The target is an archaeal HEPN domain-containing protein.

Target sequence: MSYEELDILRRRAEAFLRNSKRLLEEGEADLAMFSMEQYCQLILKYKLLLLRGFYPKTHSLRRLIRTLGEVRPEVLKLVNDVKNLHYIAKLEEAYISSRYAPIQYEVEEAKDVYKFIEEVFKPLVEPI

Starting minibinder: MDDDVEFAEALFEAVANMSSNPKAAKRFAKRMLDDLKEDGNVDVTDEQLEDAMKKAEEKKKKKQ

Computed backbone of the complex, before any changes:
């Protein structure tokens, strides 16, 4: 494991989150949802690589969160609290739609997901 | 290097599949990649970025 690989994951995650806010301001809800999912996926992989030296080869946010929960139990609130799980599932839906068929999201719906990321997801995942 | 080109290709492909606004999708993907390139996160040339974009558009056409 190299510091370069860790830095790549972290900076990519941060760029996706930063650009998701711009996309919301531009009214691009579908792209914003995708960008937010990419942030969540990459920052979870970053934390796993940092703390465990590896991460599972999966795109499933639930699996990544549960794996991280093995060493950071507090993140399990993201999947054990039904309200949080609904946001995680919505993010997973946005990733899946990028591969199969687009789902149209409302801007206010995407803004609500962004608020969840800033107020719930980040405080649980990003602290070491 | 090959991982960076694959990342760019995957990003262009993903946004092409999901957006009803192709101009916005391309603008977002290009903006992301330019930011990351400037930051030293992604090591790709402008030519490699254009090839990745073309490749993703060709993949979408084959799916149609």
């Amino acid at each position: 494991m190299s510091y370069e690989e860790l830095d790549i994951l972290r900076r990519r995650a941060e760029a996706f989150l930063r650009n998701s806010k711009r996309l919301l301001e531009e009214g691009e809800a579908d792209l914003a949802m995708f960008s937010m999912e990419q942030y969540c996926q990459l920052i979870l992989k970053y934390k796993l690589l940092l703390l465990r030296g590896f991460y599972p080869k999966t795109h499933s946010l639930r699996r990544l969160i549960r794996t991280l929960g093995e060493v950071r139990p507090e993140v399990l609130k993201l999947v054990n609290d039904v309200k949080n799980l609904h946001y995680i599932a919505k993010l997973e839906e946005a990733y899946i739609s990028s591969r199969y068929a687009p789902i149209q999201y409302e801007v206010e719906e995407a803004k609500d997901v962004y608020k969840f990321i800033e107020e719930v997801f980040k405080p649980l995942v990003e602290p070491i | 290097m090959d991982d960076d080109v694959e990342f760019a290709e995957a990003l262009f492909e993903a946004v092409a599949n999901m957006s009803s606004n192709p101009k916005a999708a391309k603008r977002f993907a290009k903006r992301m990649l330019d930011d990351l390139k400037e930051d030293g996160n992604v090591d790709v040339t402008d030519e490699q970025l254009e090839d990745a974009m073309k490749k993703a558009e060709e993949k979408k056409k084959k799916k149609q």

All structures and binding outcomes here are computed predictions, not measurements.

The first design applies F7I+A14L+A25S+V42T to the starting binder, our initial reference. Binder Phe7 rests against target Arg12 and Phe16, while Ala14, Ala25 and, faintly, Val42 meet target Phe34, Leu31 and Arg12, respectively. The combination is predicted to be highly detrimental to binding. No reliable pose emerges; losing an aromatic ring or crowding target Phe34 could be responsible.

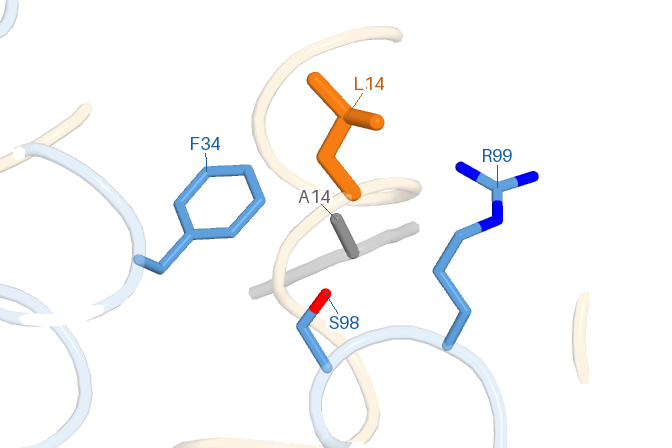
A14L beside target Phe34, Ser98 and Arg99, with the old side chain gray, the new one orange and target residues blue. Dashes in these pictures mark polar contacts in a single prediction; only those that persist from model to model count as bonds in the text.

F7I+A24K edits Phe7 along with Ala24, which lies against target Glu28. Modelled engagement wanes sharply, leaving the binder's placement uncertain. Both designs share F7I, so isoleucine may cover target Arg12 and Phe16 poorly, though neither isolates it.

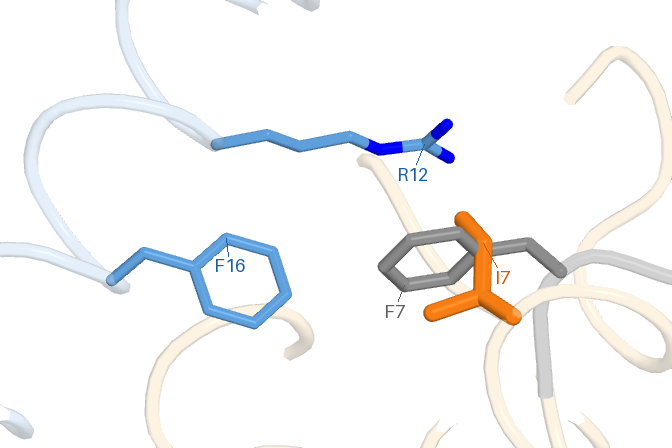
F7I beside target Arg12 and Phe16.

F7E+M18V+F28L+M32V replaces Phe7 and other large nonpolar residues. Binder Met18 touches target Asp30, Leu31, Phe34 and Ser98; Phe28 spans target Phe16, Asn19, Leu23, Leu31, Phe34 and Ser35; Met32 meets target Ala15, Phe16 and Asn19. The edits are predicted to render the binder far less sticky. No dependable complex results, plausibly because smaller or charged side chains leave this largely hydrophobic surface poorly covered.

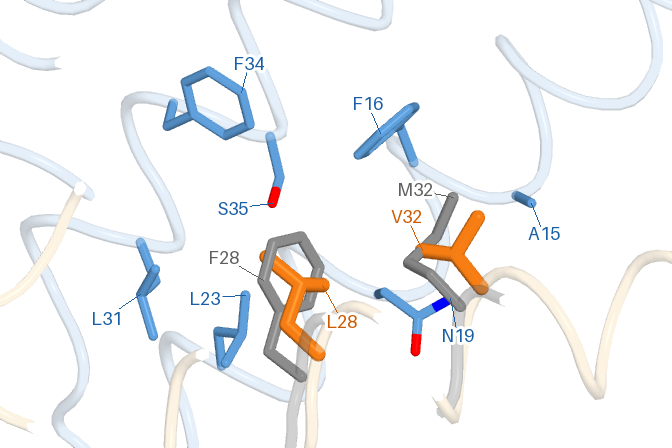
F28L+M32V among target Phe16, Asn19, Leu23 and Phe34.

L11V+L36D changes Leu11, which contacts target Phe16 and Phe34, and Leu36, which lies along target Arg12. This variant is computed to be a much weaker binder than the reference. Its pose is unresolved. Valine may fall short of the rings, and aspartate, despite complementing arginine's charge, offers little nonpolar surface.

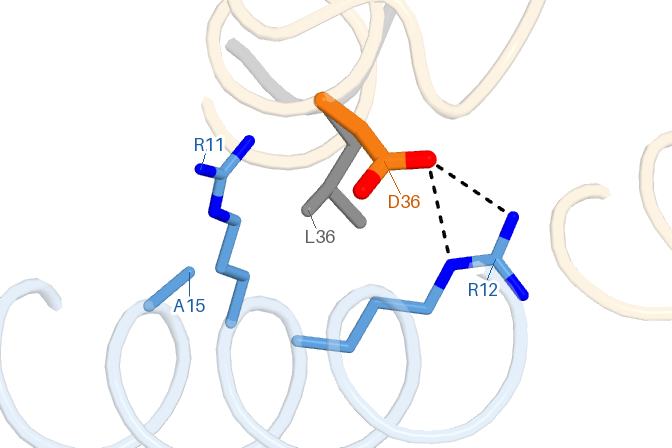
L36D near target Arg11, Arg12 and Ala15.

F7T+M18E+R31Y+N41Y revisits Phe7 and Met18 and alters polar contacts. Binder Arg31 hydrogen-bonds to target Asn19, pairs with target Glu26 and lies against the target's like-charged Arg22. Loop residue Asn41 hydrogen-bonds to the target's Arg12 and Ile8 backbone. With these edits in place, the binder is expected to underperform the reference badly. No pose is trustworthy, but glutamate near target Asp30 could cause repulsion.

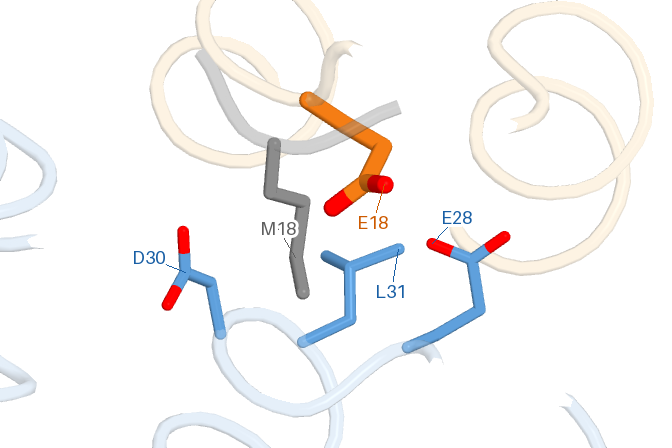
M18E near target Glu28, Asp30 and Leu31, with the old binder overlaid on the new pose.

N17F+D39E changes Asn17, which grazes target Ser98 and Pro102 from the first helix, and Asp39, which forms a salt bridge with target Arg11 from the second. For predicted binding, the pair is beneficial. Phe17 now lies across target Ser98, Arg99, Tyr100 and Pro102, while Glu39 keeps the bridge. The ring probably helps by covering an underused patch, although its effect is not isolated. Both edits carry forward into the new reference.

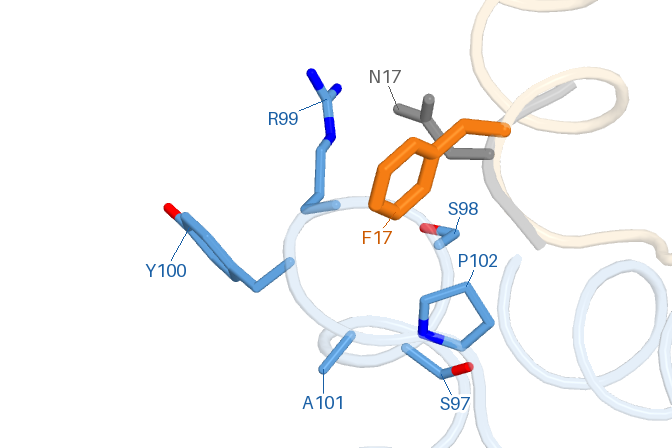
N17F beside target Ser97 through Pro102.

F17H+M18V+R31N+N41V alters that ring, the neighboring Met18 over target Phe34, and the hydrogen-bonding Arg31 and Asn41. Computed engagement falls steeply. His17 hydrogen-bonds to the target backbone at Ser98 and Tyr100 but loses target Pro102, and Val18 keeps methionine's partners. Asn31 only brushes the target, and Val41 trades hydrogen bonds for contact with target Ile8 and Arg11. The new interactions apparently cannot replace those lost.

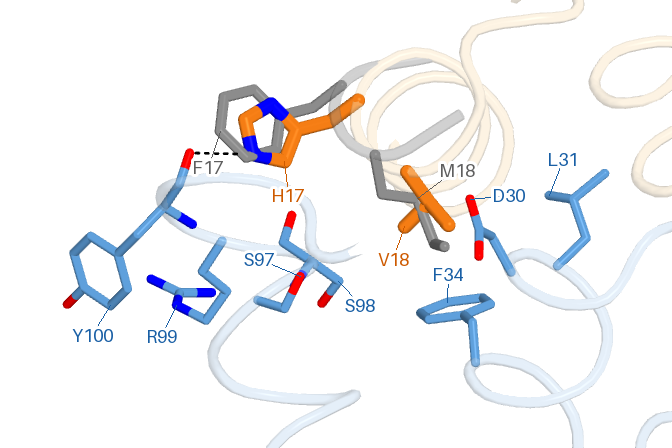
F17H+M18V near target Leu31, Phe34, Ser98 and Tyr100.

F7Y+M18V+R31N+K60Y edits Met18 and Arg31 again, plus Phe7 over target Arg12 and Phe16, and third-helix Lys60, which has no lasting target contact. The edits make the binder less sticky in the model. Tyr7 retains target Arg12 but not Phe16, Asn31 loses its links to target Asn19 and Glu26, and Tyr60 stays uninvolved. Those losses may explain the decline, as may the broken bridge from Glu39 to target Arg11.

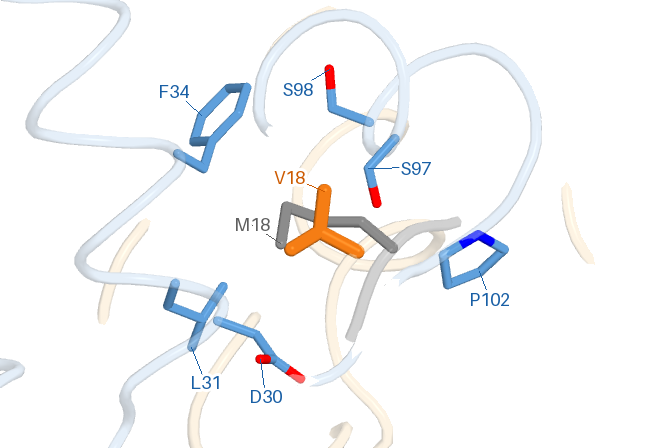
M18V among target Asp30, Leu31, Phe34 and Ser98.

M18T+N41Y replaces the methionine touching target Asp30, Phe34 and Ser98 and the asparagine bonded to target Ile8 and Arg12. The variant is a weaker predicted binder than the reference. Tyr41 finds hydrogen bonds to target Asp7 and Arg11, but Thr18 reaches only target Asp30 and Leu31, and Glu39 loses its salt bridge. Reduced nonpolar coverage may outweigh tyrosine's additions.

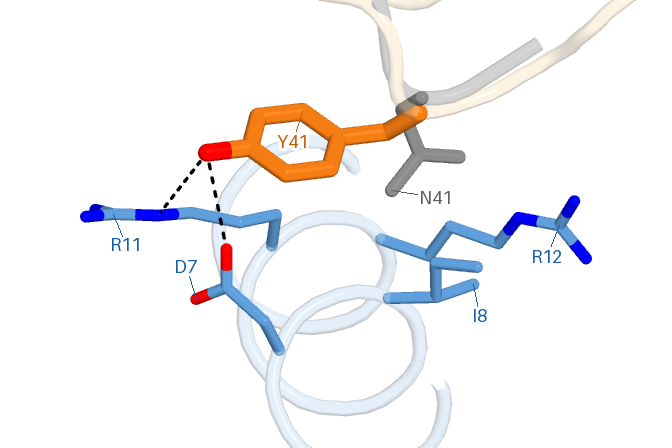
N41Y beside target Asp7, Ile8, Arg11 and Arg12.

F7D+M18H+N21H+F28L changes both rings contacting target Phe16, along with Met18 and the loop's Asn21, which hydrogen-bonds to target Glu28. So edited, the binder is predicted to fall far short of the reference. It has no credible pose, perhaps because so much hydrophobic surface disappears together.

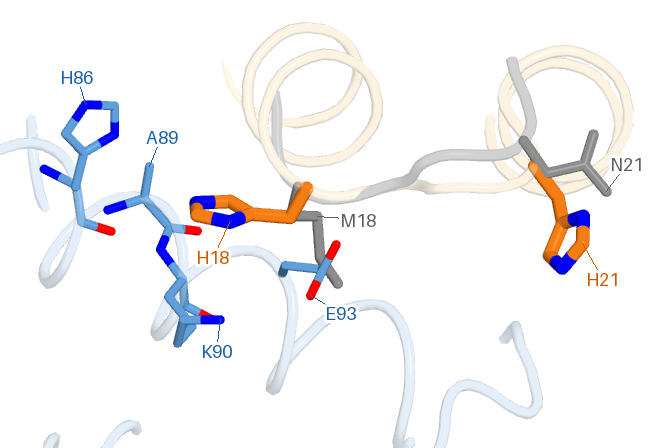
M18H+N21H near target His86, Ala89, Lys90 and Glu93, with the old binder overlaid on the new pose.

F7Y+R31N changes just the ring against target Arg12 and Phe16 and the arginine linking target Asn19 and Glu26. The pair is detrimental to computed binding. Tyr7 again misses target Phe16, and Asn31 scarcely reaches target Asn19 and Arg22. These edits thus suffice for a decline without M18V or K60Y, possibly because asparagine lacks arginine's length and charge.

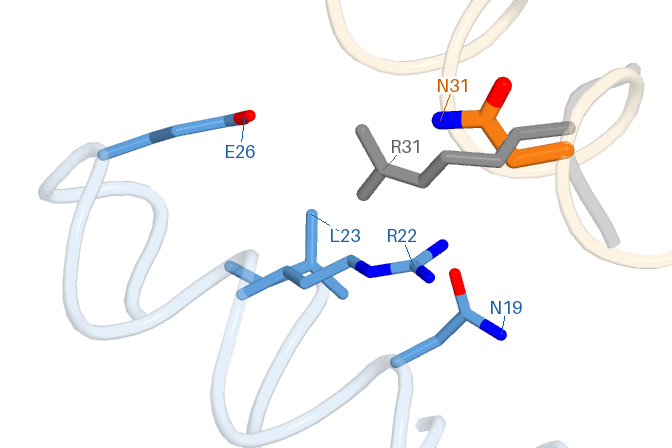
R31N near target Asn19, Arg22, Leu23 and Glu26.

M18H+A24W places rings where Met18 meets target Phe34 and Ala24 meets target Glu28. Predicted engagement drops greatly. With no reliable pose, the cause is uncertain: histidine may be too polar or rigid, or tryptophan too bulky.

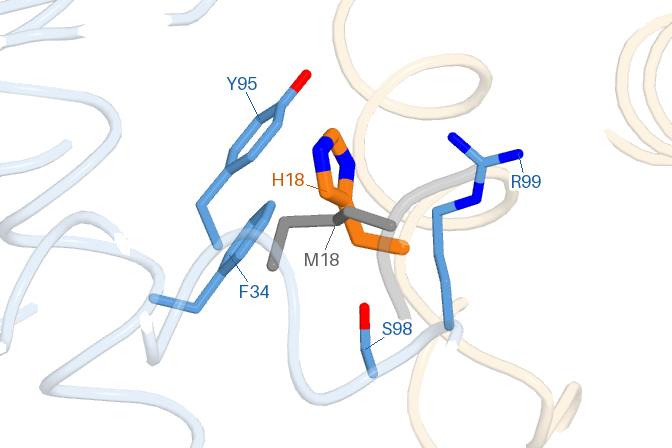
M18H near target Phe34, Tyr95, Ser98 and Arg99, with the old binder overlaid on the new pose.

F17D+A24L edits the same alanine and the ring covering target Ser98, Arg99, Tyr100 and Pro102. In the model, this leaves the binder much less sticky. Asp17 merely skims target Ser98; Leu24 still touches target Glu28, but binder Asn21 loses its hydrogen bond there. The uncovered patch supports the inference that Phe17 matters.

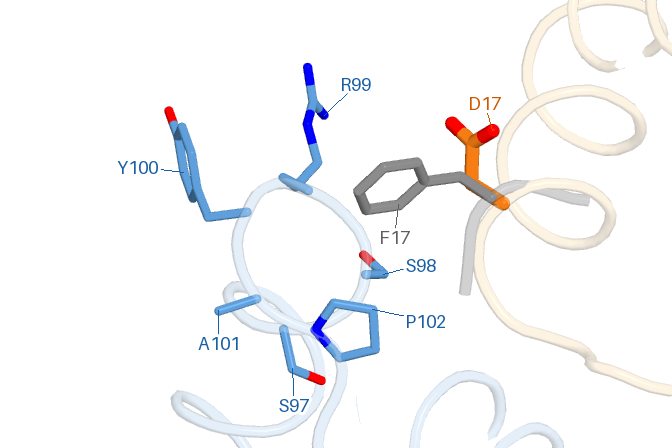
F17D beside target Ser97 through Pro102.

F7Y+V15S+M18V+D35E combines familiar edits at Phe7 and Met18 with changes to Val15, which contacts target Leu31 and Phe34, and second-helix Asp35, which has no stable target partner. This variant is predicted to be a stronger binder than the reference. Glu35 forms salt bridges with target Arg18 and Arg22 and a hydrogen bond with target Asn19. Meanwhile, Tyr7 loses target Phe16, Ser15 makes little contact, and Val18 touches target Leu31 and Ser98. Glutamate's extra reach is the likeliest benefit, though it is not tested alone. All four edits enter the reference.

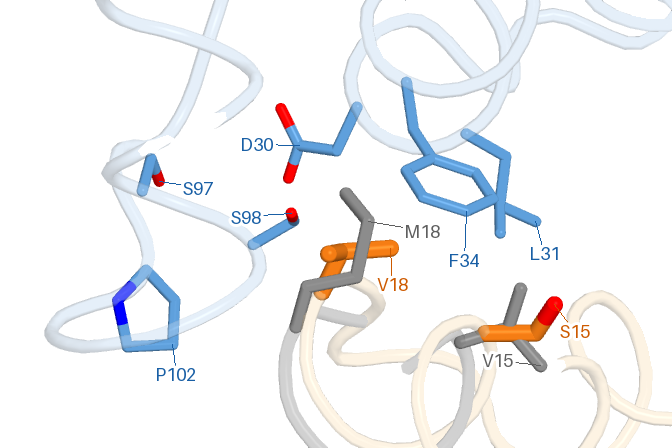
M18V+V15S near target Asp30, Leu31, Phe34 and Ser98.

R31N+E35D shortens Arg31, paired with target Glu26, and Glu35, paired with target Arg18 and Arg22; both also hydrogen-bond to target Asn19. With these edits in place, the binder is expected to underperform the reference. Asp35 keeps its salt bridges, but the bonds to target Asn19 and Glu26 vanish, suggesting that this network needs long side chains.

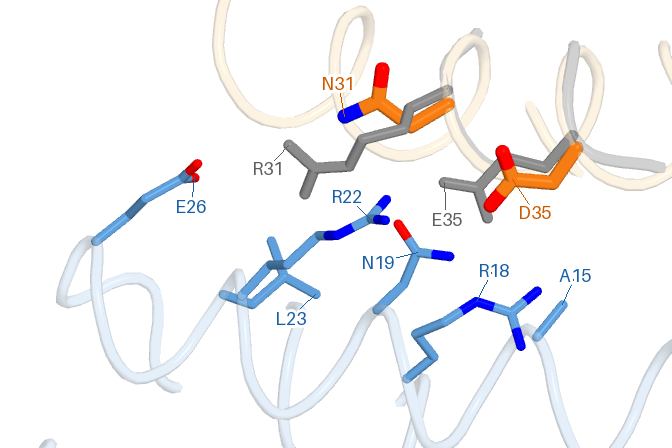
E35D+R31N near target Arg18, Asn19, Arg22 and Glu26.

M32E+V42W changes Met32, nestled against target Ala15, Phe16 and Asn19, and loop residue Val42, in glancing contact with target Arg12. The pair is strongly detrimental to predicted binding. No convincing pose remains; burying a charge beside target Phe16 is a plausible cause, though tryptophan's bulk may contribute.

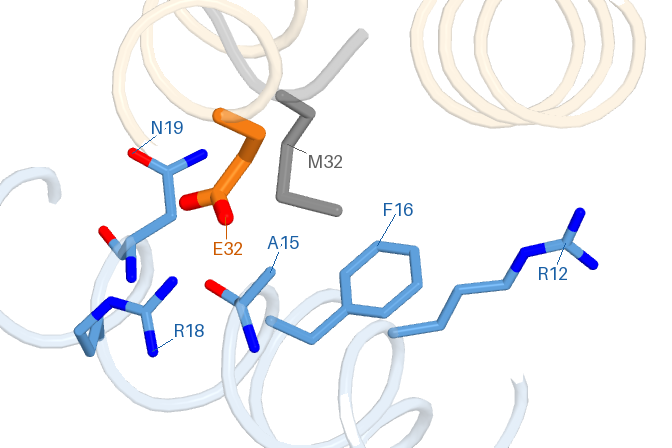
M32E among target Ala15, Phe16, Arg18 and Asn19.

The best design overall therefore carries F7Y+V15S+N17F+M18V+D35E+D39E. It is predicted to bind far better than the start, with a confidently modelled interface.

Final sequence: MDDDVEYAEALFEASAFVSSNPKAAKRFAKRMLDELKEEGNVDVTDEQLEDAMKKAEEKKKKKQ

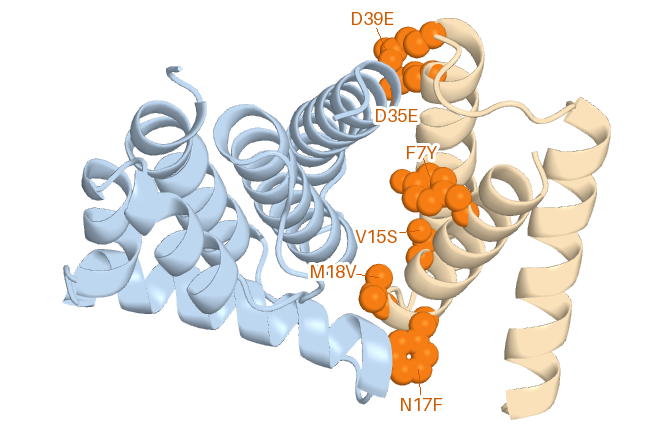
The final complex, with the target pale blue, the binder pale orange and side chains that differ from the start as orange spheres.

Against this target, the predictions favor a nonpolar center: binder Leu11, Ala14, Phe28 and Met32 covering the surface around target Phe16 and Phe34, extended by Phe17 over target Ser98 through Pro102. The best-ranked designs have an aromatic ring at binder position 7, methionine or valine at 18, alanine at 24 and leucine at 36. Around this center, they favor long charged side chains, with Arg31 reaching target Glu26, Glu35 reaching target Arg18 and Arg22, and both bonding to target Asn19. Binder Asp4 and Glu39 pair with target Arg12 and Arg18 in the final model, while the binder's Asn21 and Asn41 supply loop hydrogen bonds.

Because edits always come in groups, these preferences are inferences. With that caution, the predictions argue against nonaromatic residues at binder position 7, polar replacements at 17 or 18, bulk at 24, shrinking Phe28 or Arg31, and acidic residues at 32 or 36.